# Fitting a helical minibinder to Csl4

Let's begin with a tryptophan. It sits on a strand of our target, Csl4, a component of the RNA-processing exosome, here from an archaeon of the TACK group. Its broad indole ring offers a natural resting place for the side chains of a helix. Every structure and every binding effect we discuss is computed, and nothing has been measured.

Here is the target: MERIVIPGEKLGVIEQYLPGEGTYLNSSGVVVSNLLGEAISQNRKIAVKPVREVRYPLSAGDIVIAIIWSSERSQFLAKILALFKPKELLLKSLMSAIILKKTPENRAALPGDFVLAKVESFIGGDIYLTMTGSTELGVISAMCRKCNVKLNRVGYTLVCNKCQQVYLDRKISDHYGLNPFERR

And here is our starting binder, 71 residues long: QKQLAFAIIRLAMFLMVAQGIPDEVVQKIVEKVEKDDDDDDPEEFLEKLRKEMEKNLSEAEVESIMSMLQN

Predicted structure:
């Protein structure tokens, strides 16, 4: 059962709910919403999911982990999942971003790849990323399209150990093999 | 296009793991959705994924993941 709550609204008491994300317990044992959002209870824990998710303030030069979402003629659409530098931080919400296909390095990925990319600029409310200019940037995890298993790095190539297909179409990051599913 | 379906699956796996869903459950969902993937329609693929997740996950978990996938 979902309802919208405002900051400071009583959600329940500690005997009823443990405080989850977006809530806090006051000195009187009352669980209180910390933000405007949707109250969600599960397993005797109550949390508030923000109506509008707060975006982590990225800066130009930050290195992020993103997934390549779709490929268009002049650009990739990507979703930013985590900050990698200056600090490893899993983001609580996804941020859309664009990689312009202006260089061979920025074209050398496929949808479904996880990449390390550098925040290049913020234009018109859009975040622009690049994989160009450092061996650190590029694909860190990719799957064989035929076998749906992880590809292994062999030199400048990615190889499927199941079907032996060799892929030459990626810019491979120095960090290839980094587990994007790891929580940090 | 099959490339978008592939990206959807990879992101869904990430989101499920991030919510603490056990790896074996995540793999079960992904395998079943991938075995039947002969259609390039993204909306139809998303509905298939939703239905498979509903078999294994709570309603709240499914809605959270689907909301992020469709954002």
């Amino acid at each position: 059962m979902e309802r919208i709550v405002i900051p400071g609204e009583k959600l329940g008491v500690i005997e009823q709910y443990l405080p989850g994300e977006g809530t806090y317990l006051n000195s009187s044992g009352v669980v209180v919403s910390n933000l405007l959002g949707e109250a969600i209870s599960q397993n005797r824990k109550i949390a508030v999911k923000p109506v509008r998710e707060v975006r982590y303030p990225l800066s130009a030069g930050d290195i992020v982990i993103a997934i390549i979402w779709s490929s268009e003629r002049s650009q990739f659409l990507a979703k930013i999942l985590a900050l990698f530098k200056p600090k490893e931080l899993l983001l609580k919400s996804l941020m859309s971003a664009i990689i312009l296909k202006k260089t061979p390095e920025n074209r050398a990925a496929l949808p479904g790849d996880f990449v390390l990319a550098k925040v290049e600029s913020f234009i018109g409310g859009d975040i622009y990323l690049t994989m160009t200019g450092s061996t650190e940037l590029g694909v860190i995890s990719a799957m064989c399209r035929k076998c749906n298993v992880k590809l292994n790095r062999v030199g400048y190539t990615l190889v499927c150990n199941k079907c032996q297909q060799v892929y030459l179409d990626r810019k491979i990051s120095d960090h290839y093999g980094l587990n994007p599913f790891e929580r940090r | 296009q099959k490339q978008l379906a592939f990206a959807i699956i990879r992101l869904a796996m990430f989101l499920m793991v991030a919510q603490g869903i056990p790896d074996e459950v995540v793999q079960k969902i992904v395998e079943k959705v991938e075995k039947d993937d002969d259609d390039d329609d993204p909306e139809e693929f998303l509905e298939k994924l939703r239905k498979e997740m509903e078999k294994n996950l709570s309603e709240a978990e499914v809605e959270s993941i689907m909301s992020m996938l469709q954002n």

That tryptophan is the target's W69, and the binder's first helix lies across it. At one end of the helix, binder Q3 and F6 meet target P111 and R145, respectively. In the middle, binder R10 hydrogen-bonds to target G112 and S141, while binder L11 rests among I67, W69, K79 and L94. Farther along, binder F14 and V17 reach the target's F181.

A script chooses the mutations. Each candidate is built on the running best and compared with it.

## K2→Q

In silico, K2→Q should not alter affinity for the target. This position, at the beginning of helix 1, makes no lasting contact as either lysine or glutamine, so its charge seems to matter little. We keep the starting design.

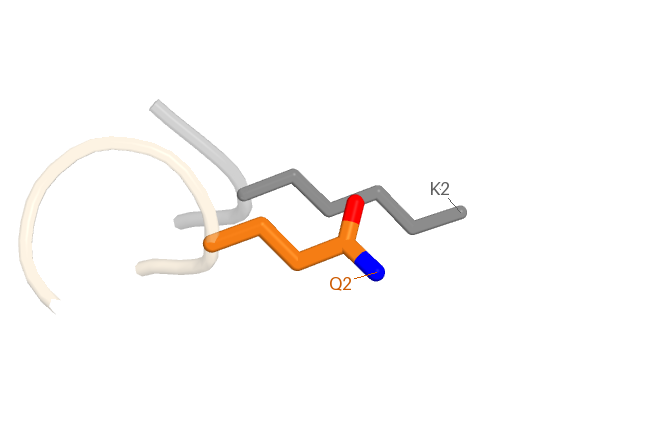
K2→Q, with no target residue near enough to draw; in these close-ups the old side chain is gray, the new one orange and target residues blue. The close-ups each come from a single predicted structure, whose polar contacts are dashed; the text counts only contacts that most of the models share.

## F14→Y + Q19→M

Carrying F14→Y + Q19→M, the binder is predicted to attach with about equal firmness. The phenylalanine lies against target L81, L90, F114, P180 and F181. Tyrosine, with its added hydroxyl, keeps L81, P180 and F181 but lets go of L90 and F114. Binder position 19 stays off the target either way. Neither mutation is kept.

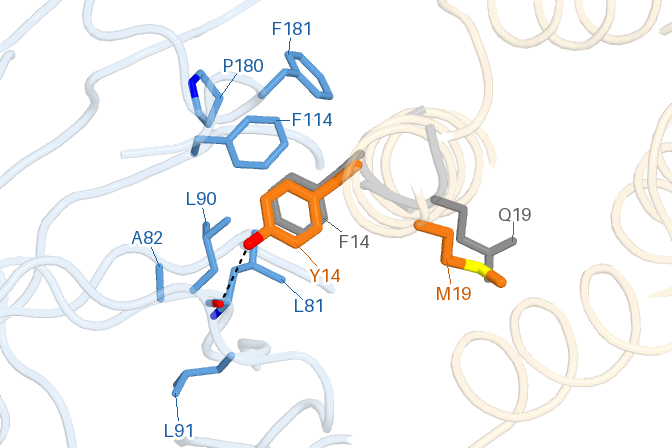
F14→Y + Q19→M, with target residues including L81, L90, F114, P180 and F181.

## I8→M

Following I8→M, the modelled complex is about equally stable. Isoleucine and the more flexible methionine both lean on target W69, and binder M68 picks up a contact with target L94. That brings no evident advantage, so I8 stays.

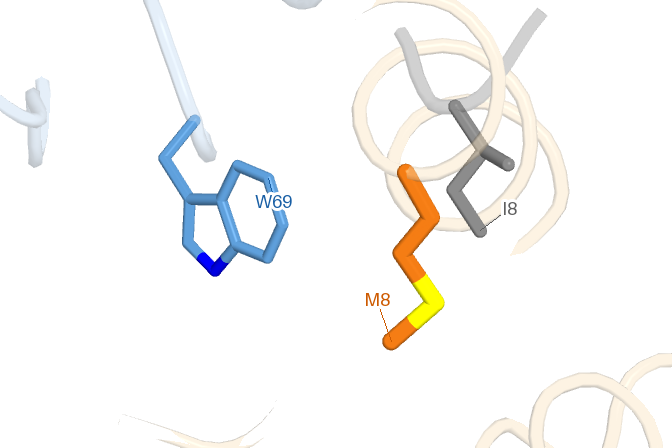
I8→M beside target W69.

## I8→V + E34→D

In terms of predicted binding, I8→V + E34→D puts the candidate on par with the running best. Valine still reaches target W69, which suggests that position 8 accepts hydrophobic side chains of several sizes. On helix 2, the shorter aspartate gives up the glutamate's hydrogen bond to target N148 and only grazes it. We move on with the design unchanged.

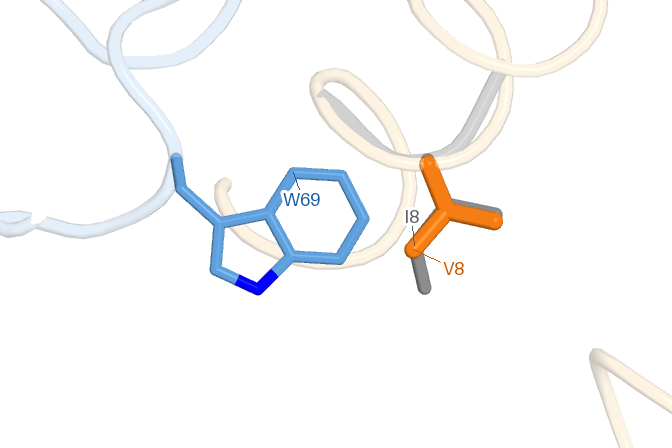
I8→V beside target W69.

## A18→Q

Grafting A18→Q onto the running best improves its predicted grip on the target. Alanine, late in helix 1, has no lasting contact. Glutamine extends to target L90 and hydrogen-bonds to the backbone of F181. Loops often leave backbone groups available, and an amide on a long side chain is well suited to finding one. That probably explains the gain, and this candidate becomes the running best.

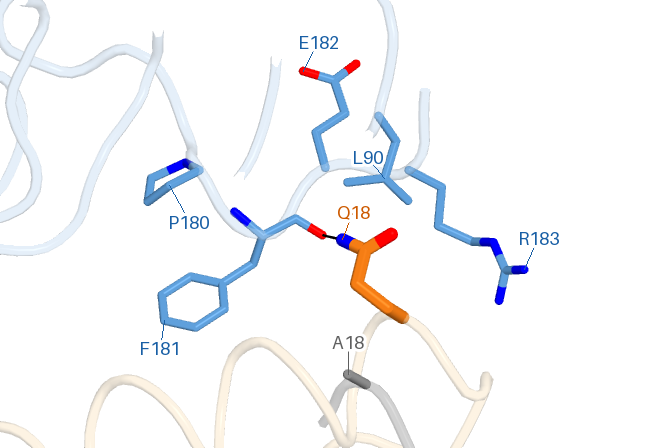
A18→Q with target L90 and the stretch from P180 to R183.

## F14→Y + E34→M

In silico, F14→Y + E34→M should raise affinity for the target. This time the tyrosine holds target F114 along with L81, P180 and F181, losing only L90. Methionine gives up the hydrogen bond to target N148 and merely brushes that residue.

The contacts offer no clear reason for a gain. Nor can we credit M34 alone, because our earlier Y14 candidate had a different partner mutation and lacked Q18. Both changes go forward.

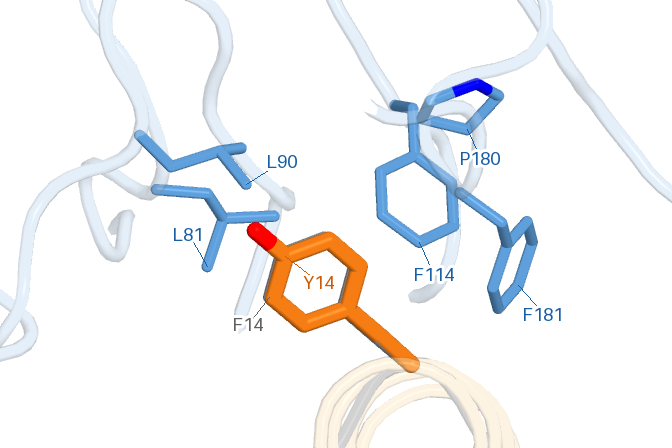
F14→Y with target L81, L90, F114, P180 and F181, the old binder laid onto the new pose.

## R10→K

Carrying R10→K, the binder is expected to attach far less firmly. Look at what the arginine does: it hydrogen-bonds to target S141 and the backbone of G112, and lies against F114 and M143. With lysine, the binder has no reliable predicted placement, so we cannot describe new contacts. Both residues are positive, which suggests that the site depends on more than charge, perhaps on arginine's flat, hydrogen-bonding guanidinium group. R10 stays.

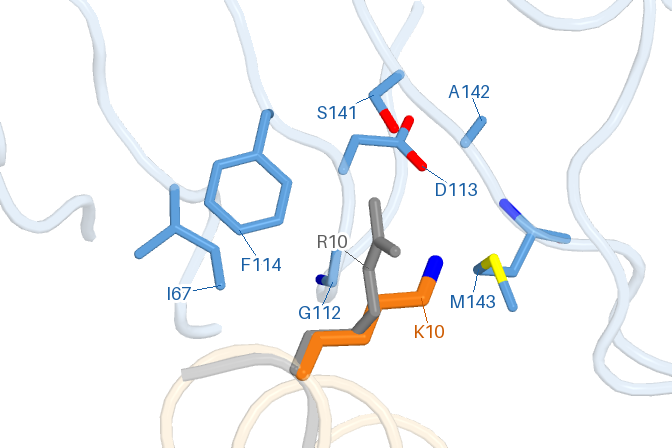
R10→K laid onto the earlier design's pose, with target residues including G112, F114, S141 and M143.

## L11→I + I21→V

Following L11→I + I21→V, the modelled complex is much less stable. The binder shifts on the target, and residue 11 trades K79 for L81 while keeping I67, W69 and L94. Isoleucine branches closer to the backbone than leucine does and may fit this spot poorly. But binder position 21, in a loop, could affect the fold without touching the target, so we cannot separate the causes. We discard both.

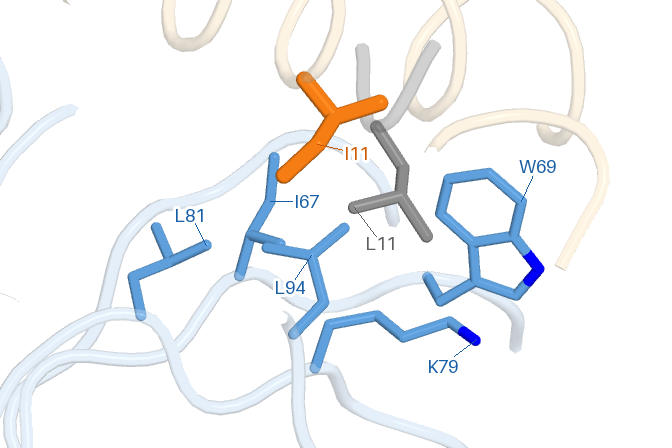
L11→I among target I67, W69, K79, L81 and L94.

## Q3→D

In terms of predicted binding, Q3→D makes the binder superior to the running best. Aspartate keeps the glutamine's contact with target P111 and adds a salt bridge to R145. Pairing those opposite charges is the likely benefit, even though binder L11 slips away from target I67. We carry D3 forward.

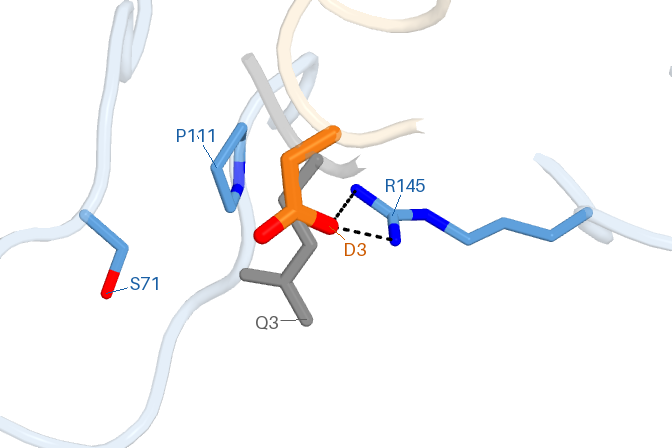
Q3→D with target S71, P111 and R145.

## R10→Q + Q19→H

Grafting R10→Q + Q19→H onto the running best leaves its predicted grip about the same. Glutamine stays against target G112, F114 and M143, and replaces the arginine's hydrogen bonds to G112 and S141 with one to N148. Binder F6 gains target M143 and binder L11 regains I67, which may compensate. Histidine 19 makes no lasting contact.

So a neutral residue can serve at position 10 in this setting, another sign that charge alone is not the point. Neither mutation is adopted.

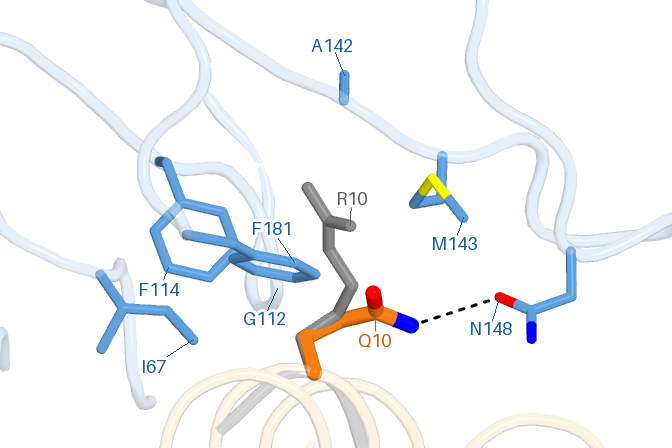
R10→Q with target residues including G112, F114, M143 and N148.

## V17→A

In silico, V17→A should not alter affinity appreciably. Alanine still touches target F181, as valine does, so a methyl group appears sufficient at this point on helix 1. We retain V17.

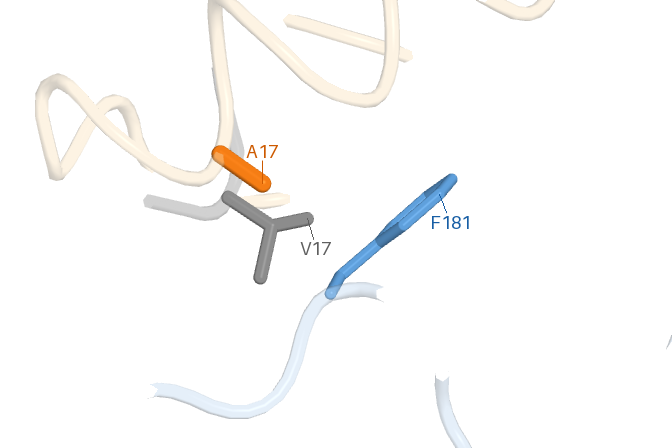
V17→A beside target F181.

## V30→A

Carrying V30→A, the binder is predicted to attach about as firmly as before. Neither side chain engages the target from this position on helix 2, and the lost bulk has no apparent cost. The running best stands.

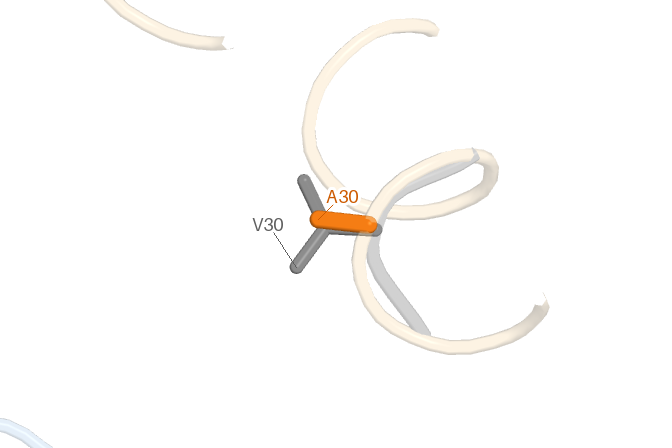
V30→A, the old binder laid onto the new pose, with no target residue near enough to draw.

## M34→E + L69→Y

Following M34→E + L69→Y, the modelled complex is less stable. Methionine, which by now rests against target N148, gives way to a glutamate that hydrogen-bonds to it again. On helix 4, the binder's L69 only skims the target's W69, whereas tyrosine settles against it. Binder F6 gains target G112 and M143, while binder L11 loses K79.

Notice that new contacts need not add up to a predicted gain. The tyrosine may disturb L11's neighborhood, or glutamate may suit position 34 less well than methionine. We keep neither mutation.

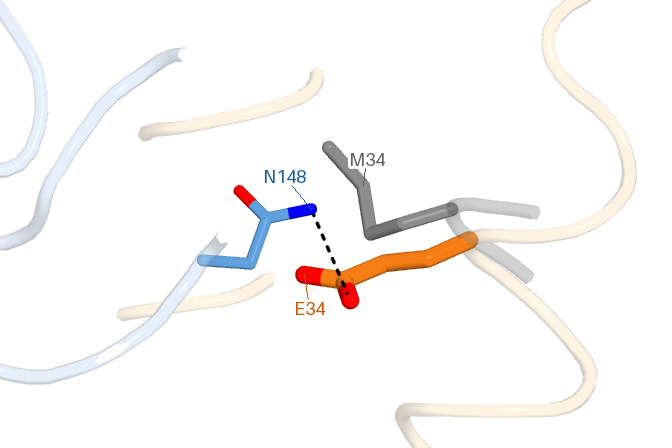
M34→E beside target N148.

## Q27→L + M34→H

In terms of predicted binding, Q27→L + M34→H makes the binder inferior to the running best. Histidine loses the methionine's contact with target N148, and position 27, also on helix 2, touches the target in neither form. Elsewhere, binder F6 gains target M143, L11 gains I67, and the backbone of V17 hydrogen-bonds to R183.

Those additions do not explain a decline. Both candidates that replace M34 fare worse, which hints at its value, but each carries another mutation. This pair is dropped.

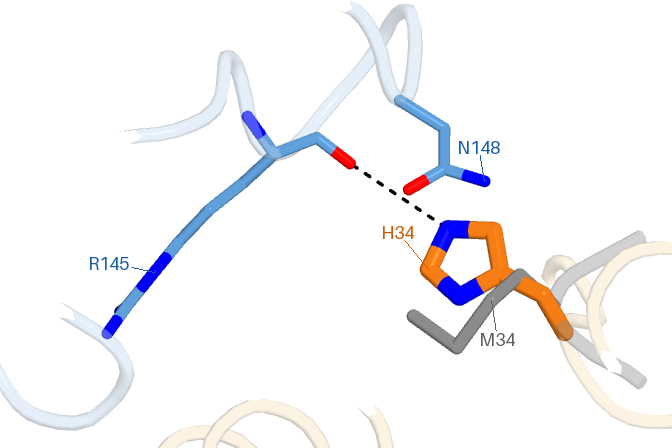
M34→H with target R145 and N148.

## Q19→N + E61→Q

Grafting Q19→N + E61→Q onto the running best leaves its expected grip essentially unchanged. We shorten an amide on helix 1 and remove a charge on helix 4, and neither position has a lasting target contact before or after. Nothing is carried forward.

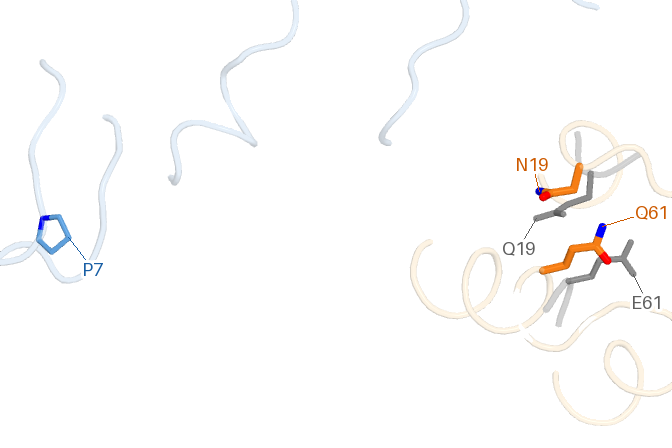
Q19→N + E61→Q, with target P7.

## L4→A + Q27→K

In silico, L4→A + Q27→K should raise affinity for the target. Alanine gives up the leucine's contact with target W69, and lysine, like the glutamine before it, stays off the target. Meanwhile binder L11 recovers target I67, and the backbone of binder V17 hydrogen-bonds to R183.

Perhaps less bulk lets helix 1 seat better, or perhaps the lysine helps indirectly. The same added contacts appear in the Q27→L + M34→H candidate, so they cannot be the whole explanation. We adopt both mutations.

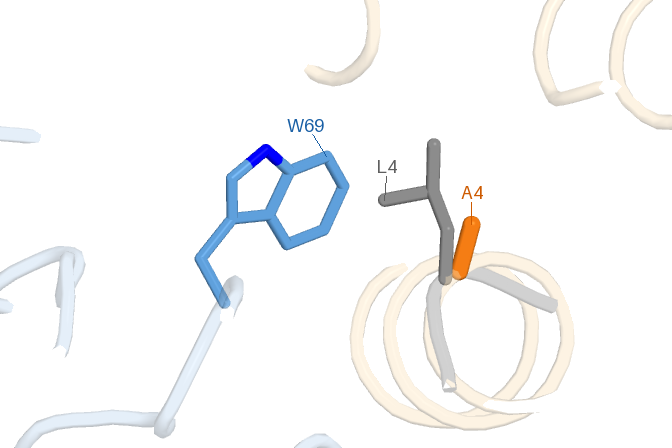
L4→A beside target W69.

## R10→Q

Carrying R10→Q alone, the binder is predicted to attach less firmly. Glutamine stays against target G112 and F114 but loses M143, along with the arginine's hydrogen bonds to G112 and S141. Binder F6 picks up M143, while V17's backbone bond to target R183 disappears.

Unlike in the earlier Q10 candidate, no hydrogen bond to target N148 forms in exchange. That may account for the difference, although the binders also differ at positions 4, 19 and 27. We keep the arginine.

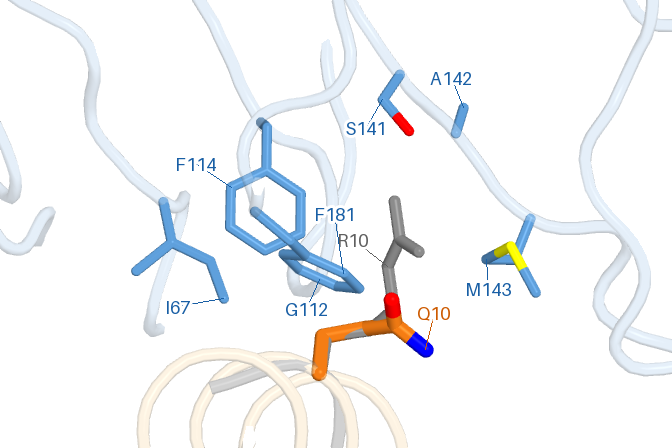
R10→Q with target residues including G112, F114, S141 and M143.

## Q70→R

Following Q70→R, the modelled complex is about equally stable. The added positive charge, at the end of helix 4, finds no lasting partner on the target, and the glutamine has none either. Q70 stays.

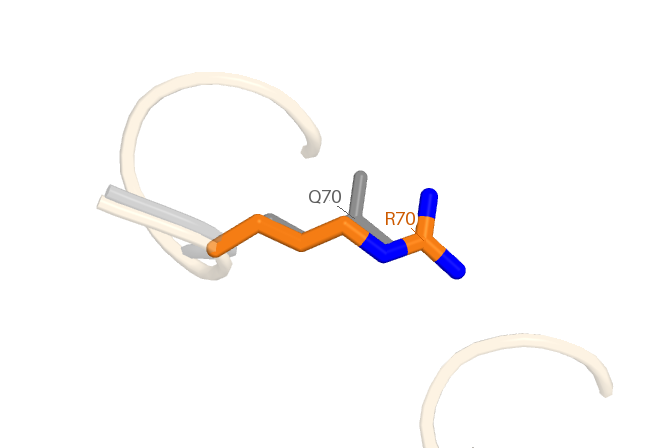
Q70→R, the old binder laid onto the new pose, with no target residue near enough to draw.

## Q3→D + L4→A + F14→Y + A18→Q + Q27→K + E34→M

Together, these mutations give our overall best design: QKDAAFAIIRLAMYLMVQQGIPDEVVKKIVEKVMKDDDDDDPEEFLEKLRKEMEKNLSEAEVESIMSMLQN

It is predicted to bind far better than the starting design, and its interface is modelled with confidence.

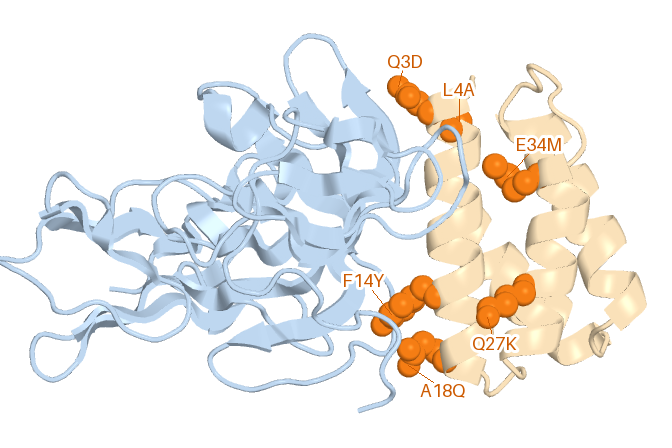
The whole final complex, with the target pale blue, the binder pale orange and the side chains that differ from the start as orange spheres.

So what does Csl4 want from a binder? The predictions favor a helix running from target P111 and R145, past W69, to the loop around F181. At binder position 3, they favor an acid facing R145. At position 10, arginine is the most dependable choice, hydrogen-bonding to G112 and S141. At position 18, they favor an amide long enough to reach the backbone of F181.

Between these polar anchors, the modelled interface is largely hydrophobic. Binder A7 and I8 cover target W69, leucine at 11 fits beside it, and an aromatic ring at 14 lies among L81, F114, P180 and F181. Binder F6 rests on target R145, M13 and V17 flank F181, and the backbone of N71 hydrogen-bonds to K79. Positions 8 and 17 tolerate smaller nonpolar residues. The support for A4, Y14, K27 and M34 comes only from pairs.

Above all, the predictions argue against lysine at 10 and against L11→I + I21→V. Glutamine at 10 is unreliable, and both pairs that replace M34 are disfavored. The changes tried at positions 2, 19, 30, 61 and 70, away from the interface, offer no predicted gain.